# A nanobody on the sheet of an integrase DNA-binding domain

The surface covered here is the face of a β-sheet and its flanking loops, on an integrase DNA-binding domain-containing protein from Sphingomonadaceae. The binder is a nanobody of 116 residues. All structures and outcomes are computed, not measured, each effect resting on how a structure prediction model rates the interface.

Target: MGKLTGAQVRDIKIPGRYLDGDGLSLMITGSQKGYWVLRATVNGRRRDIGLGSLDLVKLARSREAAIDMRRDIQRGIAPVAEQKPNQ

Starting nanobody: EVKLVESGGGLVQPGGSLRLSCAASGSLSSFIVVGWYRQTPGKQRDLVADIDRDGDTYYGDSVKGRFTISRDNTKNTVYLQMNSLKPEDTAVYYCYGFDDNFDFYWGQGTQVTVSS

Structure prediction before any mutation:
């Protein structure tokens, strides 16, 4: 069960990493911008996988994205973060 | 491909100073935030300091007033000036970055040991 609430996400002002559970966290930077991060083990190595900015990805969507990403990793599918295309 | 490489760690006496450097192989200007985490054995990584693209800084409570983070985009380097070091600052320090593509980058770490 996730530890964060929508009110907490809206009101967090102190920079840091705020754990929601199951590898999902909200990263708040010194500029008070938010980013969703999944910490997972991929091929025996720890990875931090970005799931999108708080502006574009709200708490419920971040949990869904984290579940989908963990499922893909269990199936051996390379992680795909939600992000803008480079090309 | 972007890599972050730390340097400047070492052994120092309490009260001493060290300056850590983190060189980016690509453009540092593409990073939304860059900073430093540290890890002691058996513990999770703790955020020490970061600096964003606009120059806004953050410091963990235990280092505020003693550490200063800065960045030099022309040298693609992030610095952590560590003054008034304490034994509690002993850790592996990792450079960390988060770029425009929401990709995370971690250095391999540099050991800082504060001991008499």
């Amino acid at each position: 069960m996730g530890k964060l609430t929508g009110a907490q996400v809206r009101d967090i002002k102190i920079p840091g990493r705020y754990l929601d559970g199951d590898g999902l966290s909200l990263m708040i930077t010194g500029s008070q911008k938010g980013y969703w991060v999944l910490r997972a083990t991929v091929n025996g190595r720890r990875r931090d996988i970005g799931l999108g900015s708080l502006d574009l990805v709200k708490l419920a969507r971040s949990r869904e994205a984290a579940i989908d990403m963990r499922r893909d990793i269990q199936r051996g599918i390379a992680p795909v973060a939600e992000q803008k295309p480079n090309q | 491909e972007v890599k972050l490489v730390e340097s400047g760690g070492g052994l120092v006496q309490p009260g001493g100073s060290l300056r850590l450097s983190c060189a980016a192989s690509g453009s540092l200007s593409s990073f939304i935030v860059v900073g430093w985490y540290r890890q002691t054995p058996g513990k999770q990584r703790d955020l020490v300091a970061d600096i964003d693209r606009d120059g806004d800084t953050y410091y963990g409570d235990s280092v505020k007033g003693r550490f200063t983070i800065s960045r030099d985009n022309t040298k693609n380097t992030v610095y952590l000036q560590m003054n008034s070091l304490k034994p509690e600052d002993t850790a592996v320090y990792y450079c960390y970055g988060f770029d425009d593509n929401f990709d995370f980058y971690w250095g391999q770490g540099t050991q800082v040991t504060v001991s008499s």

Numbering runs sequentially along each chain, without an antibody scheme. Substitutions are always in the binder, and each variant is built on and compared with the incumbent, the best design so far.

## The loops around the sheet

The first variant is I32->E + Y58->W, in CDR1 and CDR2. The model cannot place the starting design reliably, so neither old residue has known contacts. The variant scores far above the start and becomes the incumbent. W58 lies against target P15 and G30, while E32 grazes target Y35. A broad indole plausibly suits proline and glycine, though the two substitutions are not separated.

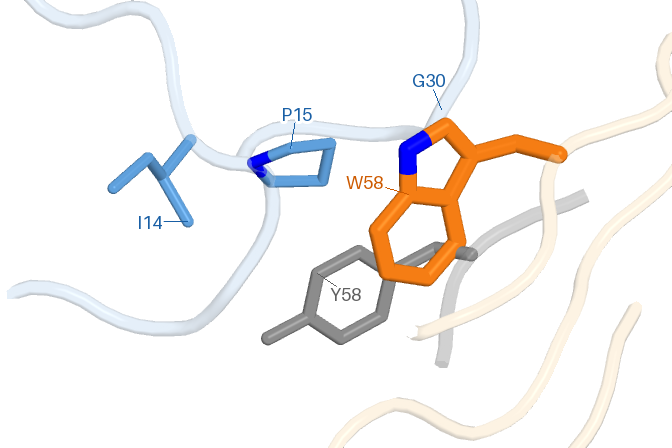
Y58->W beside target I14, P15 and G30, with the old side chain gray, the new one orange and target residues blue. Here and below, any dashes link polar atoms that lie close in one sampled model; the text counts only contacts that most of the models share.

W58->S + F102->L replaces that indole and a CDR3 ring resting on target Y35, G52, S53 and L56. The pair is predicted to be severely damaging. No reliable pose remains, perhaps because two patches lose cover at once.

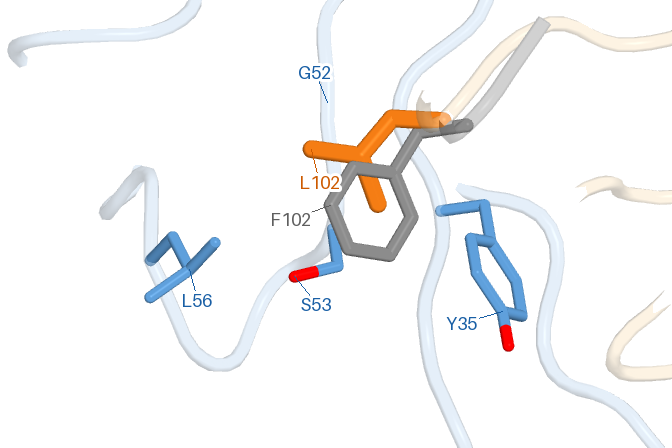
F102->L, overlaid on the earlier pose, with target Y35, G52, S53 and L56.

E32->G + D50->F removes the light touch on target Y35 and a CDR2 hydrogen bond to the backbone of target G30. This variant is far less likely to bind, by the model, and its placement is uncertain. Phenylalanine cannot make that bond and may crowd the loop.

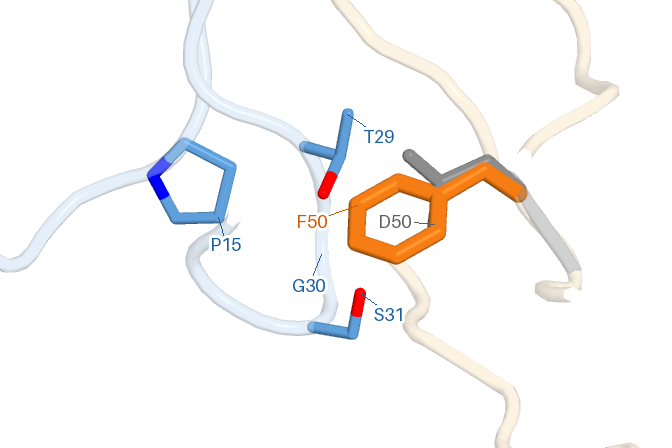
D50->F, overlaid on the earlier pose, near target P15, T29, G30 and S31.

## The face of the sheet

F102->Y + F104->N alters two CDR3 rings, the first on target Y35 and its neighbours, the second on target M27, V37 and D48. It scores far below the incumbent, without a dependable pose. A small polar amide is probably a poor partner for methionine and valine.

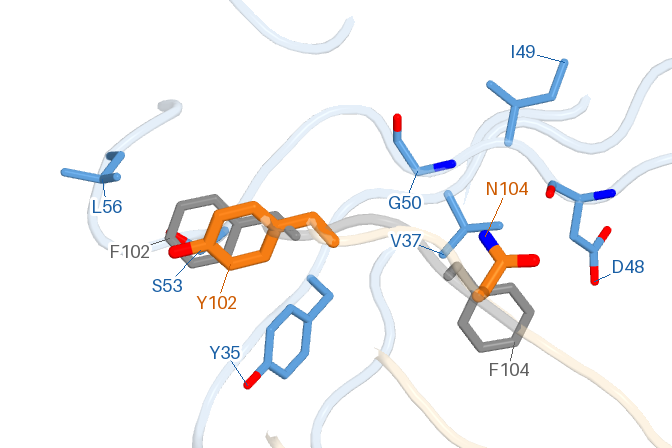
F102->Y + F104->N among target Y35, V37, D48, G50, S53 and L56.

In W58->H + F98->Q, the contact with target P15 and G30 changes along with a CDR3 ring covering target M27, Y35 and V37. The predicted effect is strongly deleterious, and the binder has no settled position. Both replacements are more polar, which may weaken nonpolar packing.

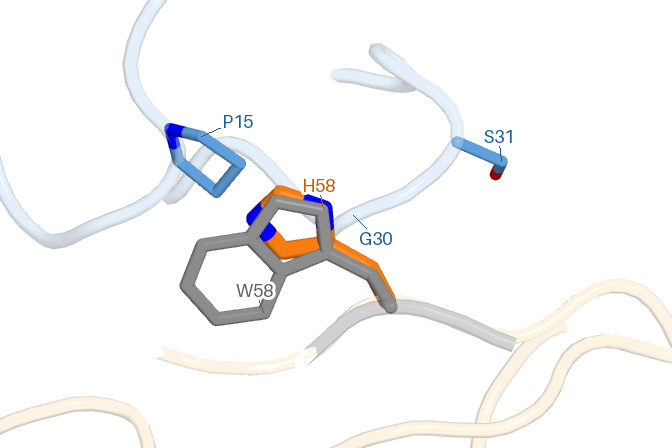
W58->H, overlaid on the earlier pose, beside target P15, G30 and S31.

F98->W + F102->L enlarges one ring touching target Y35 and makes the other aliphatic. The variant falls far below the incumbent and yields no trustworthy pose. Both sites stay hydrophobic, so shape seems to matter too.

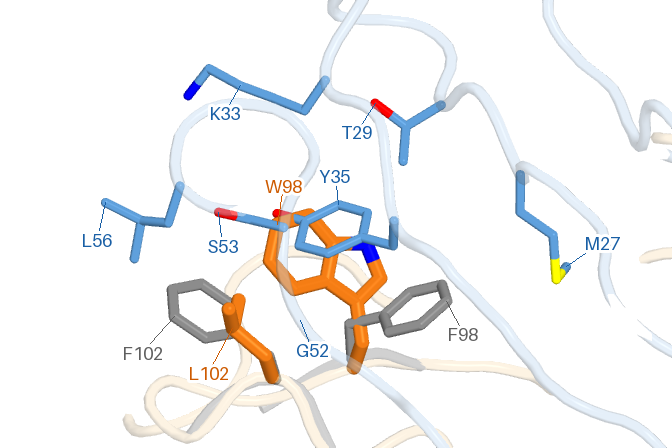
F98->W + F102->L, overlaid on the earlier pose, near target M27, T29, Y35 and S53.

Y96->F + F98->Y takes a hydroxyl from a CDR3 residue brushing target T29 and adds one to the ring on target M27, Y35 and V37. This is predicted to be deleterious. The binder docks differently: F96 has no consistent contact, while Y98 packs on target Y18 and hydrogen-bonds to the backbone of target L19. The hydroxyl may fit poorly on the original nonpolar patch.

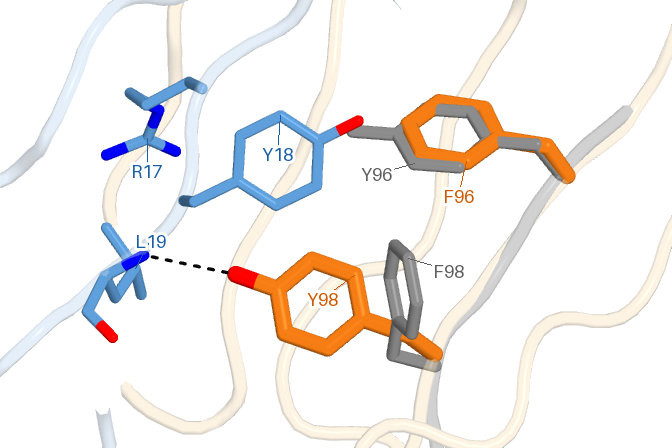
Y96->F + F98->Y, with the old binder overlaid on the new pose, near target R17, Y18 and L19.

E32->W + W58->M puts an indole at the slight contact with target Y35 and removes the one on target P15 and G30. By the model, binding becomes much less likely, and no clear pose emerges. Flexible methionine may be a poor substitute for a flat ring.

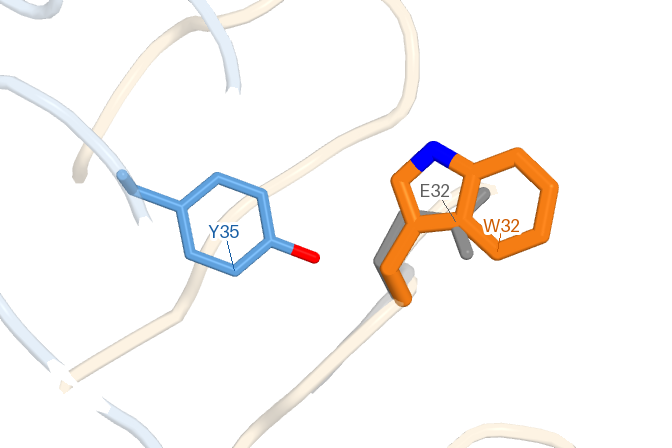
E32->W, overlaid on the earlier pose, beside target Y35.

E32->W + W58->V changes the same two contacts, now with a short branched residue at 58. It scores far below the incumbent, also without a reliable pose. Either the bulk at 32 or the lost ring could be responsible.

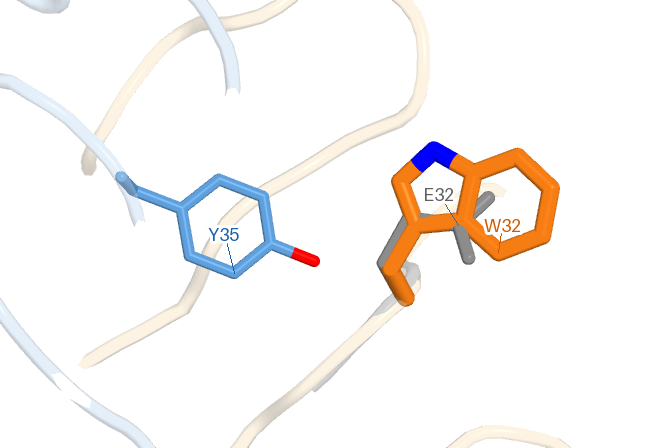
E32->W from the W58->V variant, overlaid on the earlier pose, beside target Y35.

Y96->S + F102->Q replaces the ring skimming target T29 and the ring on target Y35, G52, S53 and L56. The prediction is heavily damaging, with no secure placement. Y96 might support the binder's own structure, but the contacts leave the cause open.

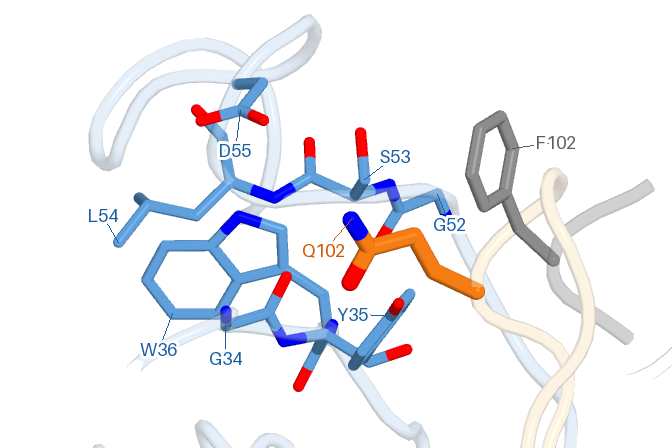
F102->Q, overlaid on the earlier pose, near target Y35, G52, S53 and L54.

## CDR2 and CDR3 across the site

D52->N + F102->E neutralizes a CDR2 residue that grazes target S31 and puts an acid in place of the ring by target Y35 and S53. The pair is predicted to be beneficial and becomes the incumbent. N52 still only grazes target S31. E102 packs on target Y35, G52 and S53 and hydrogen-bonds to S53, including its backbone, while binder E32 gains packing and a salt bridge with target K33. These polar contacts may explain the gain, though neither substitution is tested alone.

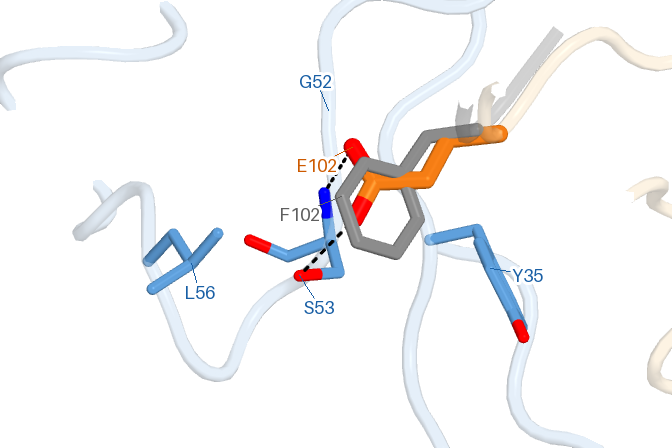
F102->E beside target Y35, G52, S53 and L56.

F98->D + E102->F puts a charge on the patch of target M27, Y35 and V37 and gives up the bonds to target S53. It scores far below the incumbent, and the pose becomes uncertain. Since F102 was compatible with a pose earlier, burying aspartate is the likelier cause.

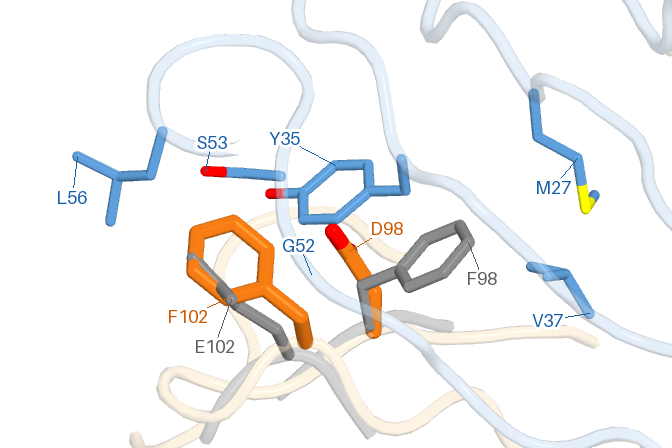
F98->D + E102->F, overlaid on the earlier pose, with target M27, Y35, V37 and S53.

D50->P + F104->P replaces the hydrogen-bond partner of target G30 and the ring on target M27, V37 and D48. The model finds binding far less likely and offers no firm pose. Proline reproduces neither side chain and may distort the backbone.

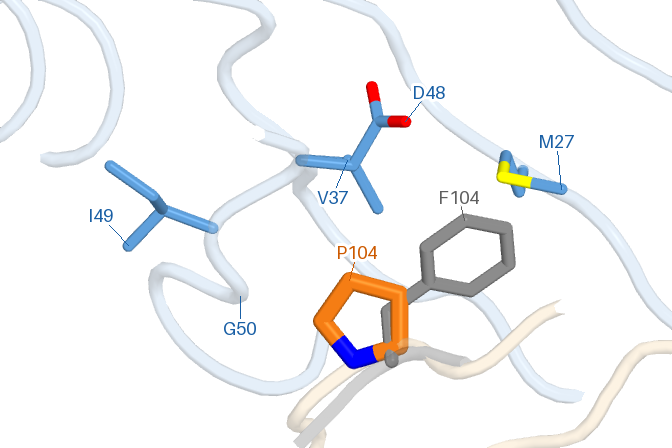
F104->P, overlaid on the earlier pose, near target M27, V37, D48 and G50.

V33->Q + F104->Y changes a CDR1 residue packed on target T29 and adds a hydroxyl to the ring on target M27 and V37. The result is predicted to be very damaging, with no dependable pose. Either polar group might be awkward to bury.

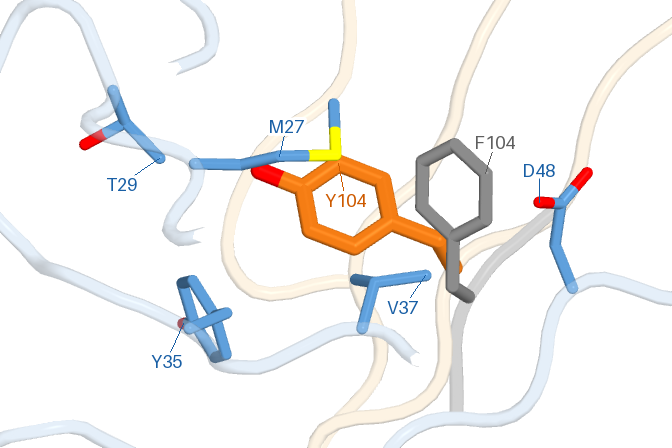
F104->Y, overlaid on the earlier pose, among target M27, T29, Y35, V37 and D48.

## CDR3 and the edge of the sheet

F98->M + Y105->F exchanges the ring on target M27, Y35 and V37 and trims a CDR3 residue with no consistent target contact. It scores above the incumbent and takes its place. The pose shifts, leaving M98 on target Y35 alone and F105 still without a steady partner. Binder D103 gains a hydrogen bond to the backbone of target G50, while F104 gains packing on target Y35 and a backbone-to-backbone bond with target D48. Binder E32 loses target K33, and V33 loses target T29. Flexible methionine may let CDR3 settle against the strand, although F105 could contribute.

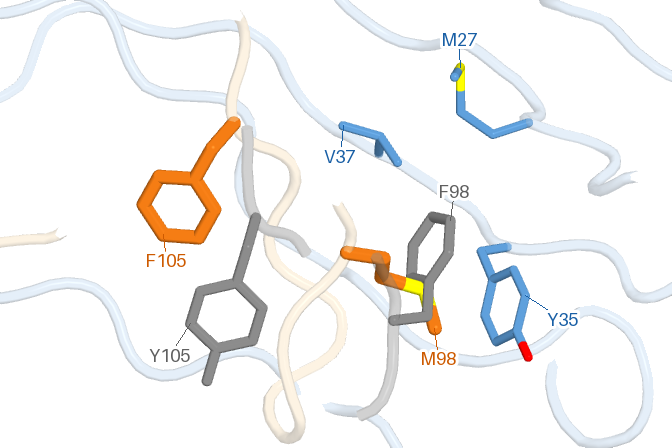
F98->M + Y105->F, with target M27, Y35 and V37.

Y96->W + E102->V enlarges the residue brushing target T29 and removes the acid, which now packs only on target Y35. The pair is predicted to be strongly deleterious. W96 reaches target M27, V102 keeps target Y35, and binder F104 gains target G50, but the hydrogen bonds to the backbone at target D48 and G50 disappear. The added packing apparently cannot replace them.

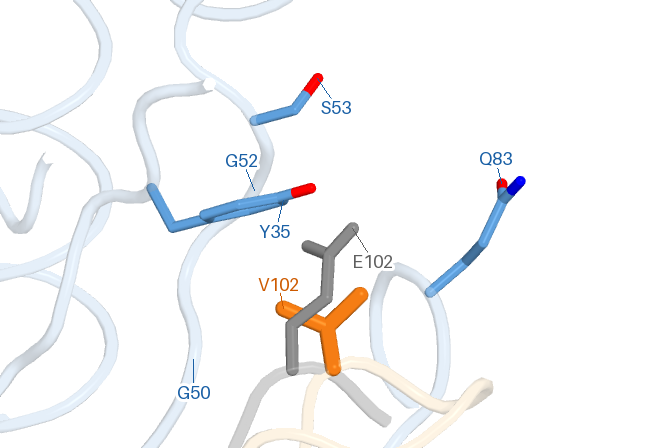
E102->V near target Y35, G50, G52 and S53.

M98->V + D103->N shortens a contact with target Y35 and neutralizes the CDR3 aspartate that forms a salt bridge with target R47 and bonds to target G50. This variant scores far below the incumbent. V98 retains target Y35, but N103 has no steady partner, and binder F104 loses its backbone bond to target D48. Binder E32 and V33 regain target K33 and T29, suggesting a slide toward the earlier pose once the charge is gone.

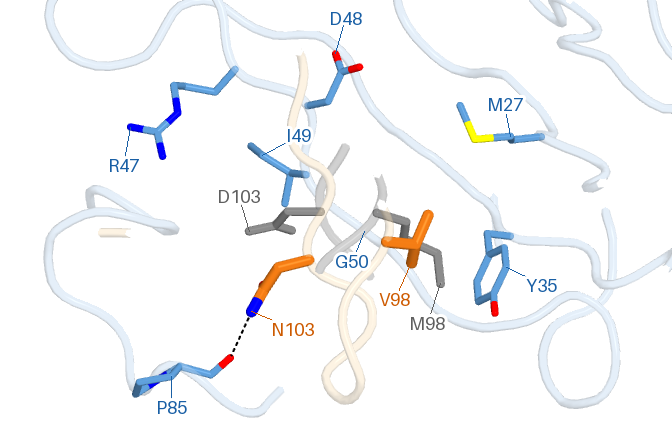
M98->V + D103->N with target M27, Y35, R47, D48 and G50.

Y96->F + D103->T alters the faint contact with target T29 and the same link to target R47 and G50. Binding is far less likely, by the model, and no reliable pose survives. The missing salt bridge is a plausible cause, though Y96->F also appeared in an earlier lower-scoring pair.

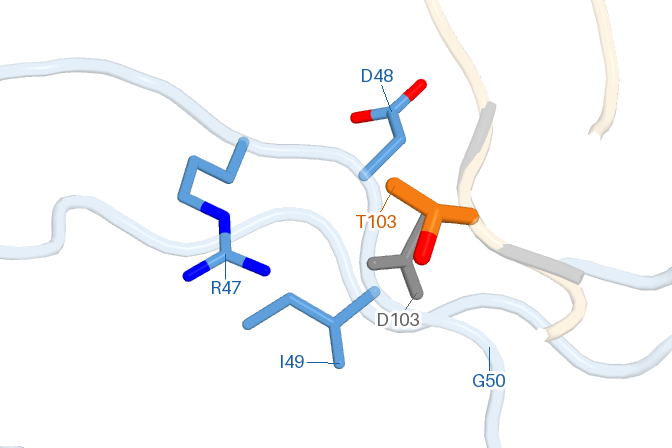
D103->T, overlaid on the earlier pose, beside target R47, D48, I49 and G50.

## What the surface asks of a binder

The best design carries I32->E + D52->N + Y58->W + F98->M + F102->E + Y105->F. It scores far above the start, with a confidently predicted interface.

Final nanobody: EVKLVESGGGLVQPGGSLRLSCAASGSLSSFEVVGWYRQTPGKQRDLVADINRDGDTWYGDSVKGRFTISRDNTKNTVYLQMNSLKPEDTAVYYCYGMDDNEDFFWGQGTQVTVSS

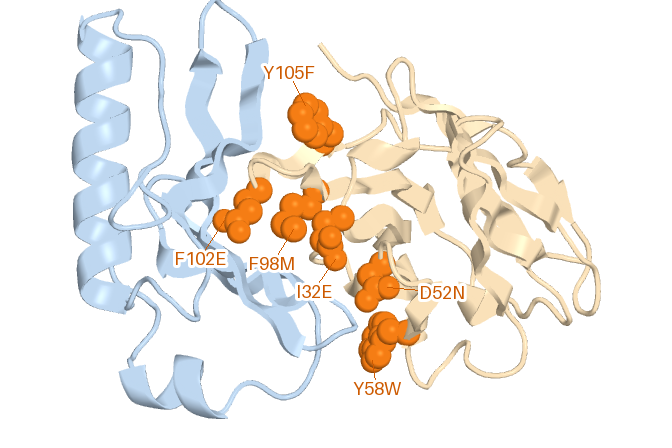
The final complex, with the target pale blue, the binder pale orange and side chains differing from the start as orange spheres.

Because substitutions come in pairs, individual preferences remain inferences. On the sheet, the predictions favor nonpolar cover for target M27, Y35 and V37 from binder F104, helped by M98 and the stem of E102 on Y35. At the edge, they favor an acid at binder 103, facing target R47 and G50, and backbone pairing between binder F104 and target D48. At the loop of target P15 and G30, they favor a broad ring at binder 58 and the hydrogen bond from binder D50.

The framework contributes too: binder Y37 and W106 pack on target M27, L47 meets target P15, W106 bonds to target D48, and E1 pairs with target R45. Binder K3 and R45 sit near target arginines, an untested source of possible repulsion.

The predictions argue against polar side chains at binder 98 or 104, smaller residues at 58, replacing D50, neutralizing D103, and adding bulk at the expense of backbone hydrogen bonds.